# Reading a nanobody interface, mutation by mutation

The target is a T9SS type A sorting domain-containing protein from Flavobacteriaceae, possibly just one domain of it.

Target sequence: MHPNPAINFLQISGLIETQDYKIYNSLGKEVKNGSISNQEKINIQNLTKGIYFLNFANGSTFKFLKE

Starting nanobody (VHH) sequence: QVQLVESGGGLVQAGGSLRLSCAASERLSSSWTMGWFRQAPGKEREFVAAIFLSIGPPDYADSVKGRFTISRDNNKNTISLQMNSLKPEDTAVYYCAAAEGDILSPREERYDHWGQGTQVTVSS

Predicted complex (target, then binder):
């Protein structure tokens, strides 16, 4: 997952198939959801600065910093 | 319903340049992505370039990097494709495409809105 820290988008590499995702803020609130495939970019322009958690339907979770 | 209209296609000599434009029928918010695909006779439609209507770098197919530049208008109703150093293999119908949502993608199935296409022909 990159970039981290992130400004406008997230790009996920290494996905074998399309995955459903959810993004949670530091308070545990879901702030974004969708689906993503390898080499696609997620627009996070509207997220406020802070720490977030990217959760995939397969159970993987990644922390990132939005600047 | 969003409608897309391409313009700027035509006939050009190899090594030449063309600029394509795509106008959306209504203002699109920053949460949209727009891009260009192309289809040569007898071939599958292929990704050319795409850009968030917000801030962020565009994506390009490897075959056009360094030669083509996609850009967006500040009003986000229009994107353009500047095509430089054109080659005969760039000959195709060029389609504008758009999708509402948070994904910039080279996959054509992500795009829900398509223009009619504009012919670009590059002669040697």
């Amino acid at each position: 997952m990159h970039p981290n820290p992130a400004i406008n988008f997230l790009q996920i590499s290494g996905l074998i198939e399309t995955q459903d995702y959810k993004i949670y803020n530091s308070l545990g609130k879901e702030v974004k959801n969708g689906s993503i495939s390898n080499q696609e970019k997620i627009n996070i322009q509207n997220l406020t600065k802070g720490i977030y958690f990217l959760n995939f339907a397969n159970g993987s979770t990644f922390k990132f910093l939005k600047e | 319903q969003v409608q897309l209209v391409e313009s700027g296609g035509g006939l050009v000599q190899a090594g030449g340049s063309l600029r394509l434009s795509c106008a959306a029928s209504e203002r699109l918010s920053s949460s949209w992505t727009m891009g260009w695909f192309r289809q040569a006779p007898g071939k599958e439609r292929e990704f050319v370039a795409a850009i968030f209507l917000s801030i962020g770098p565009p994506d390009y197919a490897d075959s056009v990097k360094g030669r083509f530049t996609i850009s967006r208008d500040n009003n986000k109703n229009t994107i353009s494709l500047q095509m430089n150093s054109l080659k005969p293999e760039d000959t195709a119908v060029y389609y504008c495409a758009a999708a509402e949502g948070d994904i910039l993608s080279p996959r054509e199935e992500r795009y829900d809105h398509w223009g009619q296409g504009t012919q670009v022909t590059v002669s040697s």

The site centres on the target's stretch from Ser35 to Gln45, with Asn8, Phe9 and Lys32 alongside. The binder's CDR2 loop meets target Asn8, Phe9, Lys41, Asn43 and Gln45. Its CDR3 loop pairs backbone to backbone with target Lys41 and Asn43, and forms salt bridges with target Lys32 and Glu40.

Residues are numbered sequentially along each chain, without an antibody scheme. Every structure and outcome here is a computed view of the interface, not a laboratory measurement.

## 1. E108P

Q: Binder Glu108, in CDR3, has no lasting contact with the target. Does E108P make the predicted binding better or worse?

A: Neither; it stays comparable, and the starting design remains the baseline. Proline makes no steady contact either, which may explain the tolerance, although binder Ile55 loses its backbone hydrogen bond to target Gln45.

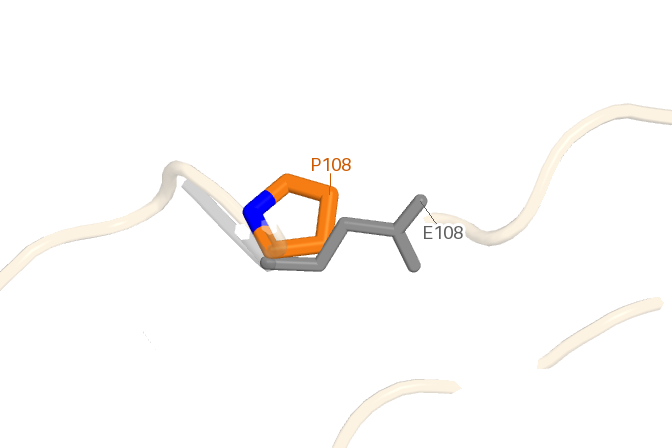
E108P, with the old side chain gray and the new one orange; target residues, blue in these close-ups, are too distant to appear here. The close-ups each come from a single predicted structure, whose polar contacts are dashed; the text counts only contacts that most of the models share.

## 2. E109S

Q: Neighbouring binder Glu109 also lacks a steady partner. Is the E109S variant predicted to be a poorer binder than the baseline?

A: No, an equivalent one, and it is not adopted. Serine does not engage the target either, so this charge seems to matter little.

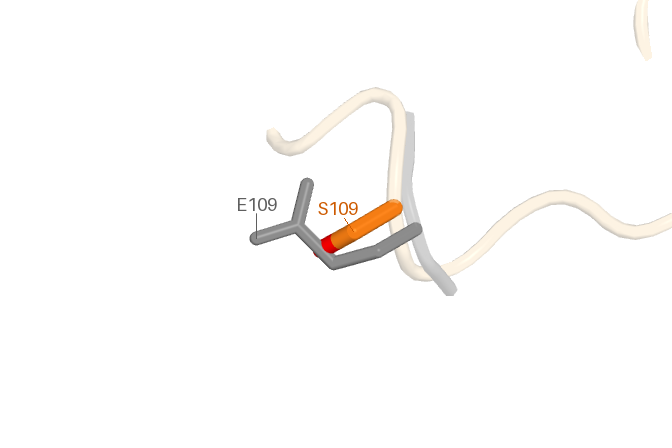
E109S, with no target residue near enough to draw.

## 3. S30A+F52Y

Q: Binder Ser30, in CDR1, grazes target Asn43 and Gln45, while binder Phe52, in CDR2, rests against target Lys41 and Asn43. Should we expect S30A+F52Y to boost binding?

A: No, expect a decline. The variant cannot be placed reliably on the target, so there are no new contacts to interpret, and neither mutation can be singled out.

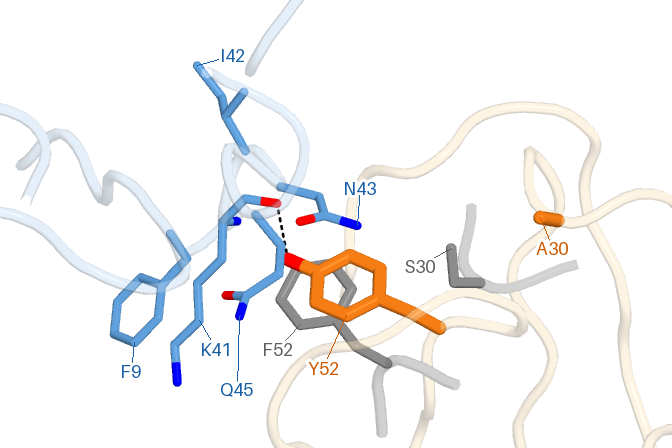
S30A+F52Y beside target Phe9, Lys41, Ile42, Asn43 and Gln45.

## 4. S31N

Q: Binder Ser31, in CDR1, makes no consistent target contact. Should S31N be avoided?

A: Not necessarily; it is predicted to be neutral, and the baseline stands. Asparagine finds no steady partner either. Binder Arg110 gains packing against target Glu40, without evident benefit.

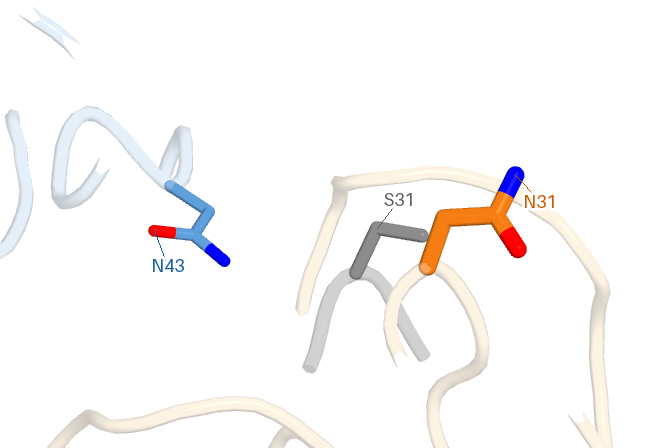
S31N near target Asn43.

## 5. S105Y

Q: Binder Ser105, in CDR3, lies against target Glu40 and hydrogen-bonds to it. Does S105Y give a better or a worse binder?

A: A worse one is predicted, with no dependable bound arrangement. Serine's small hydroxyl group suits a close approach to a carboxylate. Tyrosine carries its hydroxyl beyond a large ring, probably too far out to do the same job.

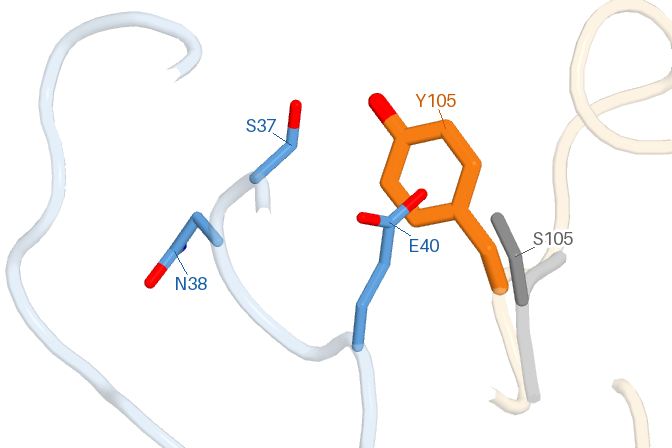
S105Y laid onto the earlier design's pose, with target Ser37, Asn38 and Glu40.

## 6. I55G+E109S

Q: Binder Ile55, in CDR2, leans on target Asn8 and makes a backbone hydrogen bond to target Gln45; binder Glu109 has no steady contact. Is I55G+E109S a poorer binder than the baseline?

A: No, it is predicted to be far better, and it becomes the baseline. Binder Gly55 keeps the backbone bond, binder Pro57 now meets target Asn8, and binder Arg110 settles against target Glu40. Since E109S alone is neutral, I55G probably drives the gain. Glycine's small size and backbone freedom may let the loop fit more comfortably.

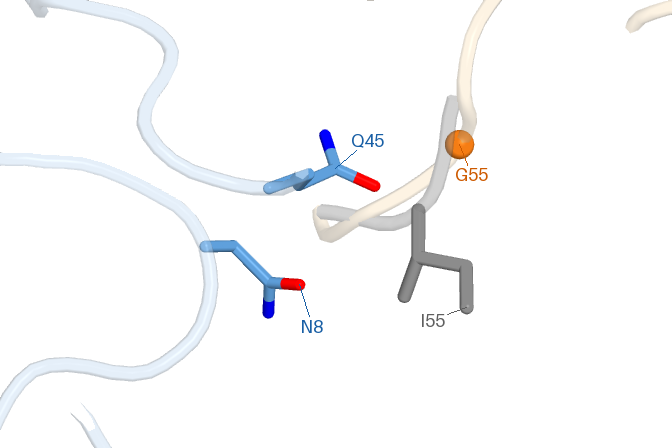
I55G with target Asn8 and Gln45.

## 7. E108P

Q: In the new baseline, binder Glu108 still has no regular partner on the target. Should we expect E108P to boost binding now?

A: No, expect essentially no change, so the baseline stays. Proline remains unengaged. Binder Asp59 and Asp102 gain packing with target Lys41 and Lys32 respectively, and binder Arg107 forms a salt bridge with target Glu40. Extra contacts evidently need not mean a better design.

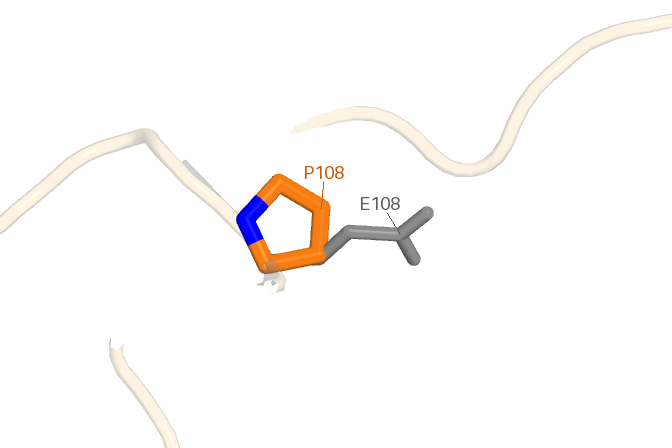
E108P, with no target residue within drawing range.

## 8. S105I

Q: Binder Ser105 still touches target Glu40 and shares a hydrogen bond with it. Should S105I be avoided?

A: Yes, predicted binding drops sharply, and the binder's placement becomes uncertain. Isoleucine is branched and hydrophobic, with no side-chain hydrogen-bond donor. Like tyrosine, it may be too large for this polar spot.

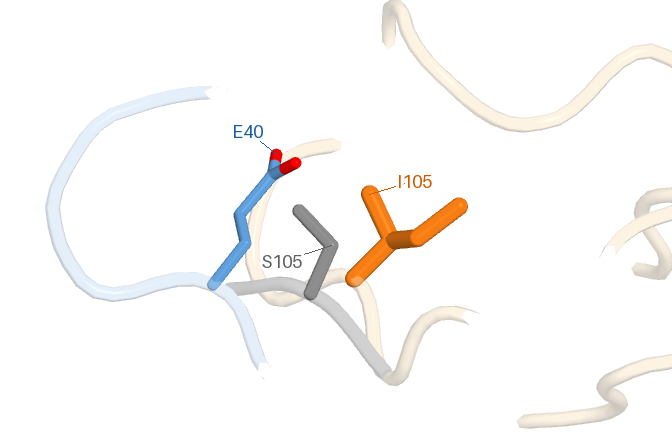
S105I next to target Glu40.

## 9. S54G

Q: Binder Ser54, in CDR2, hydrogen-bonds to target Asn43 and Gln45. Does S54G turn this into a better or a worse binder?

A: A far worse one, by prediction. Glycine only brushes target Gln45, and binder Pro57 loses its packing with target Asn8. The likely cost is the missing hydroxyl, a good partner for the target's amide groups.

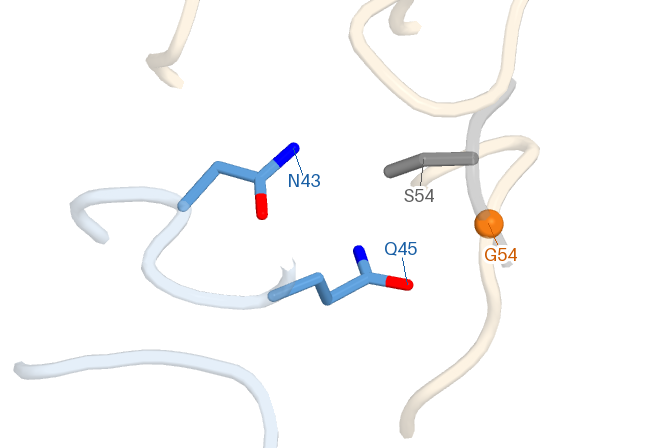
S54G with target Asn43 and Gln45.

## 10. G101S

Q: Binder Gly101, in CDR3, has no persistent target contact. Is the G101S variant a poorer binder than the baseline?

A: No, it is predicted to be better, and G101S joins I55G+E109S in the baseline. The serine makes no steady contact itself, but binder Leu104 now nestles against target Lys41, and binder Arg107 gains a salt bridge with target Glu40. That bridge also appears in neutral design 7, so it is an incomplete explanation. Serine may help by limiting the loop's flexibility.

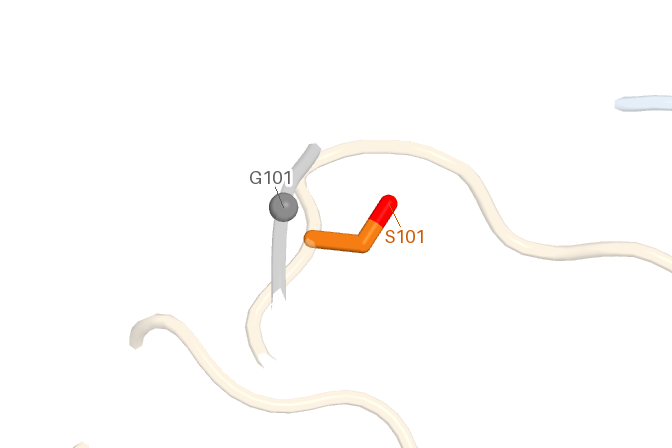
G101S, with no target residue close enough to show.

## 11. P58F

Q: Binder Pro58, in CDR2, only skims target Lys41. Should we expect P58F to boost binding?

A: No, expect a decline. The larger ring still hardly reaches that lysine. Binder Gly56 gains a backbone hydrogen bond to target Gln45, but binder Phe52 loses its packing with target Lys41. Proline's rigidity may help position its neighbours.

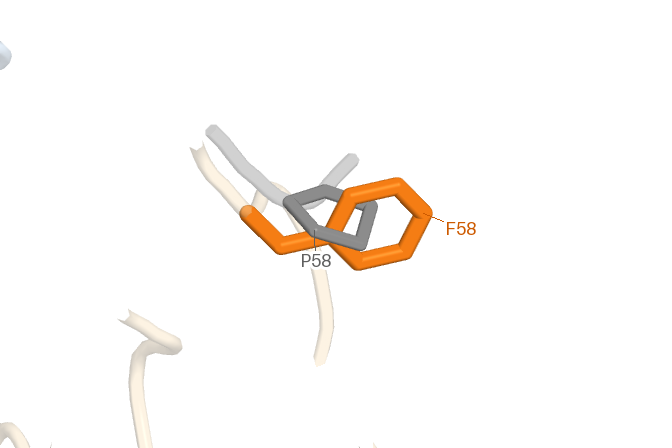
P58F, with no target residue near enough to appear.

## 12. S31N+F52Y

Q: Binder Ser31 has no stable partner, while binder Phe52 lies against target Lys41 and Asn43. Should S31N+F52Y be avoided?

A: Yes, predicted binding falls steeply. Binder Asn31 stays unengaged. The tyrosine hydrogen-bonds to the backbone of target Lys41 and Asn43 but packs only against the latter, which binder Asp102 now also presses against. Binder Arg107 loses its bridge to target Glu40.

S31N is neutral on the starting design, so suspicion falls on F52Y. Satisfying the added hydroxyl may shift the ring and disturb the surrounding fit.

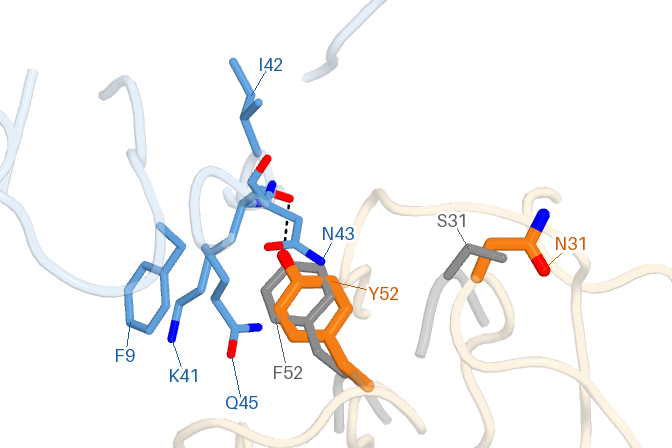
S31N+F52Y with target Phe9, Lys41, Ile42, Asn43 and Gln45.

## 13. R110F

Q: Binder Arg110, in CDR3, hydrogen-bonds to the backbone of target Ser35 and lies against target Glu40, forming a salt bridge. Is the binder better or worse with R110F?

A: Far worse, as modelled. Phenylalanine holds no steady contact, and binder Leu104, Pro106 and Arg107 lose their packing with target Lys41, Gln39 and Ser37 respectively. Binder Asp59 gains packing with target Lys41, and binder Arg107 a hydrogen bond to target Ser37, but these do not compensate. This acidic patch probably needs arginine's charge and hydrogen-bond donors.

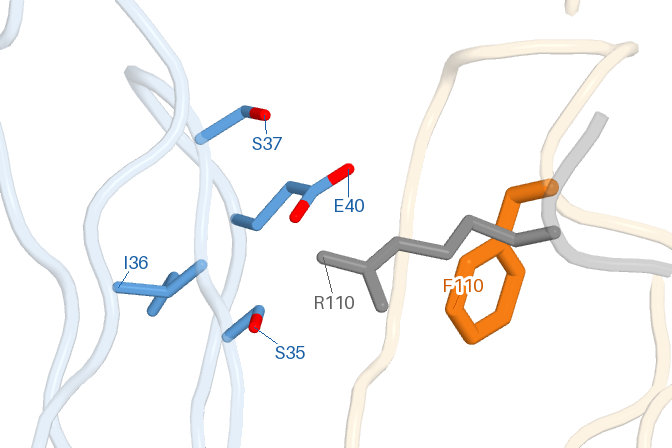
R110F with target Ser35, Ile36, Ser37 and Glu40.

## 14. F52S+D102N

Q: Binder Phe52 contacts target Lys41 and Asn43. Binder Asp102, in CDR3, forms a salt bridge with target Lys32 and pairs backbones with target Asn43. Is F52S+D102N a poorer binder than the baseline?

A: Yes, it is predicted to be much poorer. Binder Ser52 touches target Phe9 and hydrogen-bonds to target Asn43; binder Asn102 keeps the backbone bond but not the bridge. Binder Leu104 gains packing with target Phe9, and binder Pro106 and Arg107 with target Glu40, though that arginine's salt bridge goes. Losing the ring, the charge or both could be responsible.

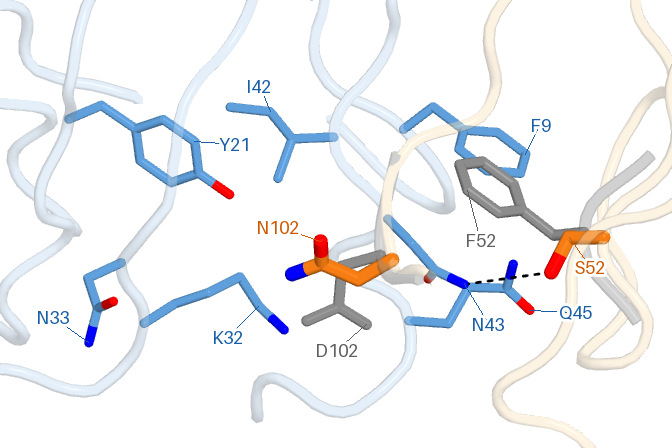
F52S+D102N among target residues including Phe9, Lys32 and Asn43.

## 15. D102V+S105N

Q: Binder Asp102 engages target Lys32 and the backbone of target Asn43, while binder Ser105 bonds to target Glu40. Should we expect a boost from D102V+S105N?

A: No, expect a large decline, with no trustworthy binding geometry. Valine cannot form a salt bridge, and asparagine, though polar, is larger than serine. Either change could hurt, and this design does not separate them.

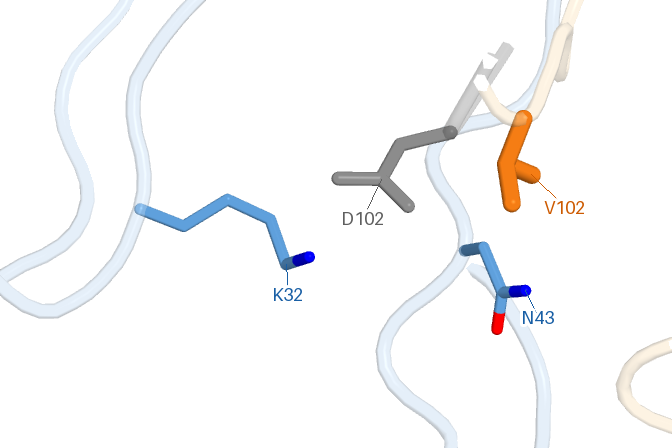
D102V laid onto the earlier design's pose, with target Lys32 and Asn43.

## 16. S54G

Q: With G101S in the baseline, binder Ser54 still hydrogen-bonds to target Asn43 and Gln45. Should S54G be avoided here?

A: Yes, predicted binding again drops heavily. Both bonds vanish, leaving only a faint touch on target Gln45. The same result on two baselines strengthens the case for the hydroxyl.

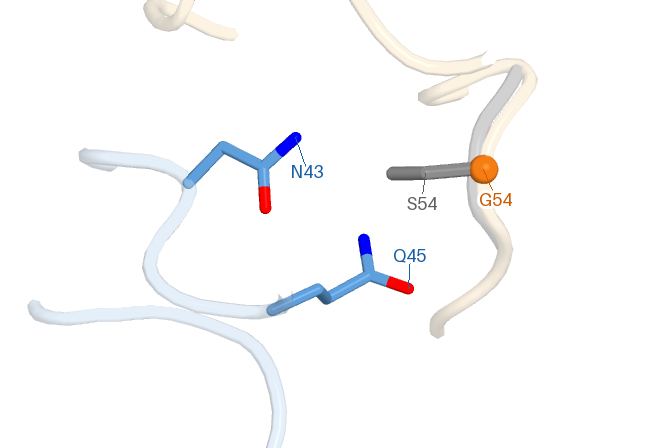
S54G beside target Asn43 and Gln45.

## 17. G56L+D102E

Q: Binder Gly56, in CDR2, grazes target Asn8 and Gln45; binder Asp102 bridges to target Lys32 and pairs backbones with target Asn43. Does G56L+D102E make a better or a worse binder?

A: A far worse one is predicted. Glutamate keeps both of aspartate's interactions, and leucine packs against target Asn8 and Gln45. However, binder Gly55 loses its backbone bond to target Gln45, and binder Pro57 its packing with target Asn8 and Phe9. Leucine may be wedging CDR2 away, although a cost from the longer glutamate cannot be excluded.

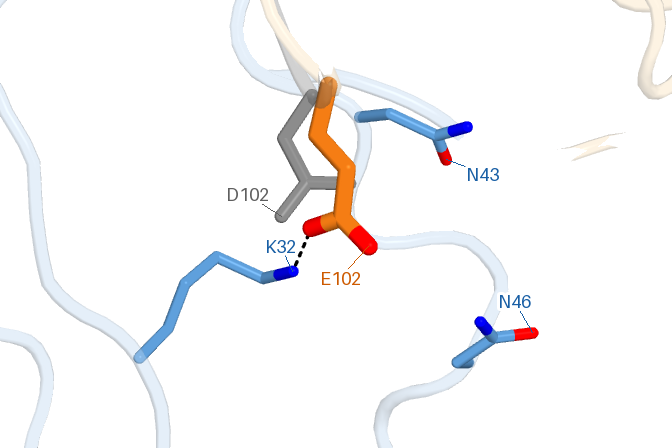
D102E with target Lys32, Asn43 and Asn46.

## What this target wants

The best overall is design 10, carrying I55G+G101S+E109S. It is predicted to bind far better than the start, with a confidently modelled interface.

Final sequence: QVQLVESGGGLVQAGGSLRLSCAASERLSSSWTMGWFRQAPGKEREFVAAIFLSGGPPDYADSVKGRFTISRDNNKNTISLQMNSLKPEDTAVYYCAAAESDILSPRESRYDHWGQGTQVTVSS

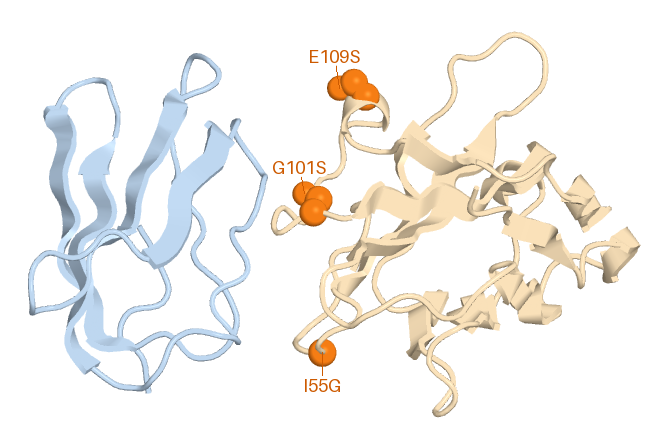
The final complex, with the target pale blue, the binder pale orange and the side chains that differ from the start as orange spheres.

In CDR3, the predictions favor complementary charges around a paired backbone. Binder Asp102 and Leu104 bond to the backbone of target Asn43 and Lys41, and the aspartate also meets target Lys32. Binder Ile103 lies against target Glu40 and Ile42, and binder Pro106 against target Gln39. Target Glu40 takes a small hydroxyl from binder Ser105 and positive charges from binder Arg107 and Arg110. Serine is preferred to glycine at binder position 101, while the changes tried at 108 and 109 are neutral alone.

In CDR2, they favor a compact loop with phenylalanine at 52, a hydroxyl at 54, glycine at 55 and proline at 58. Binder Pro57 rests on target Asn8 and Phe9, and binder Asp59 forms a salt bridge with target Lys41.

The predictions argue against enlarging binder Ser105, removing the hydroxyl of binder Ser54 or trading binder Arg110 for a hydrophobic ring. Replacing binder Phe52, Gly56 or Asp102 also looks risky, though that evidence comes only from paired mutations.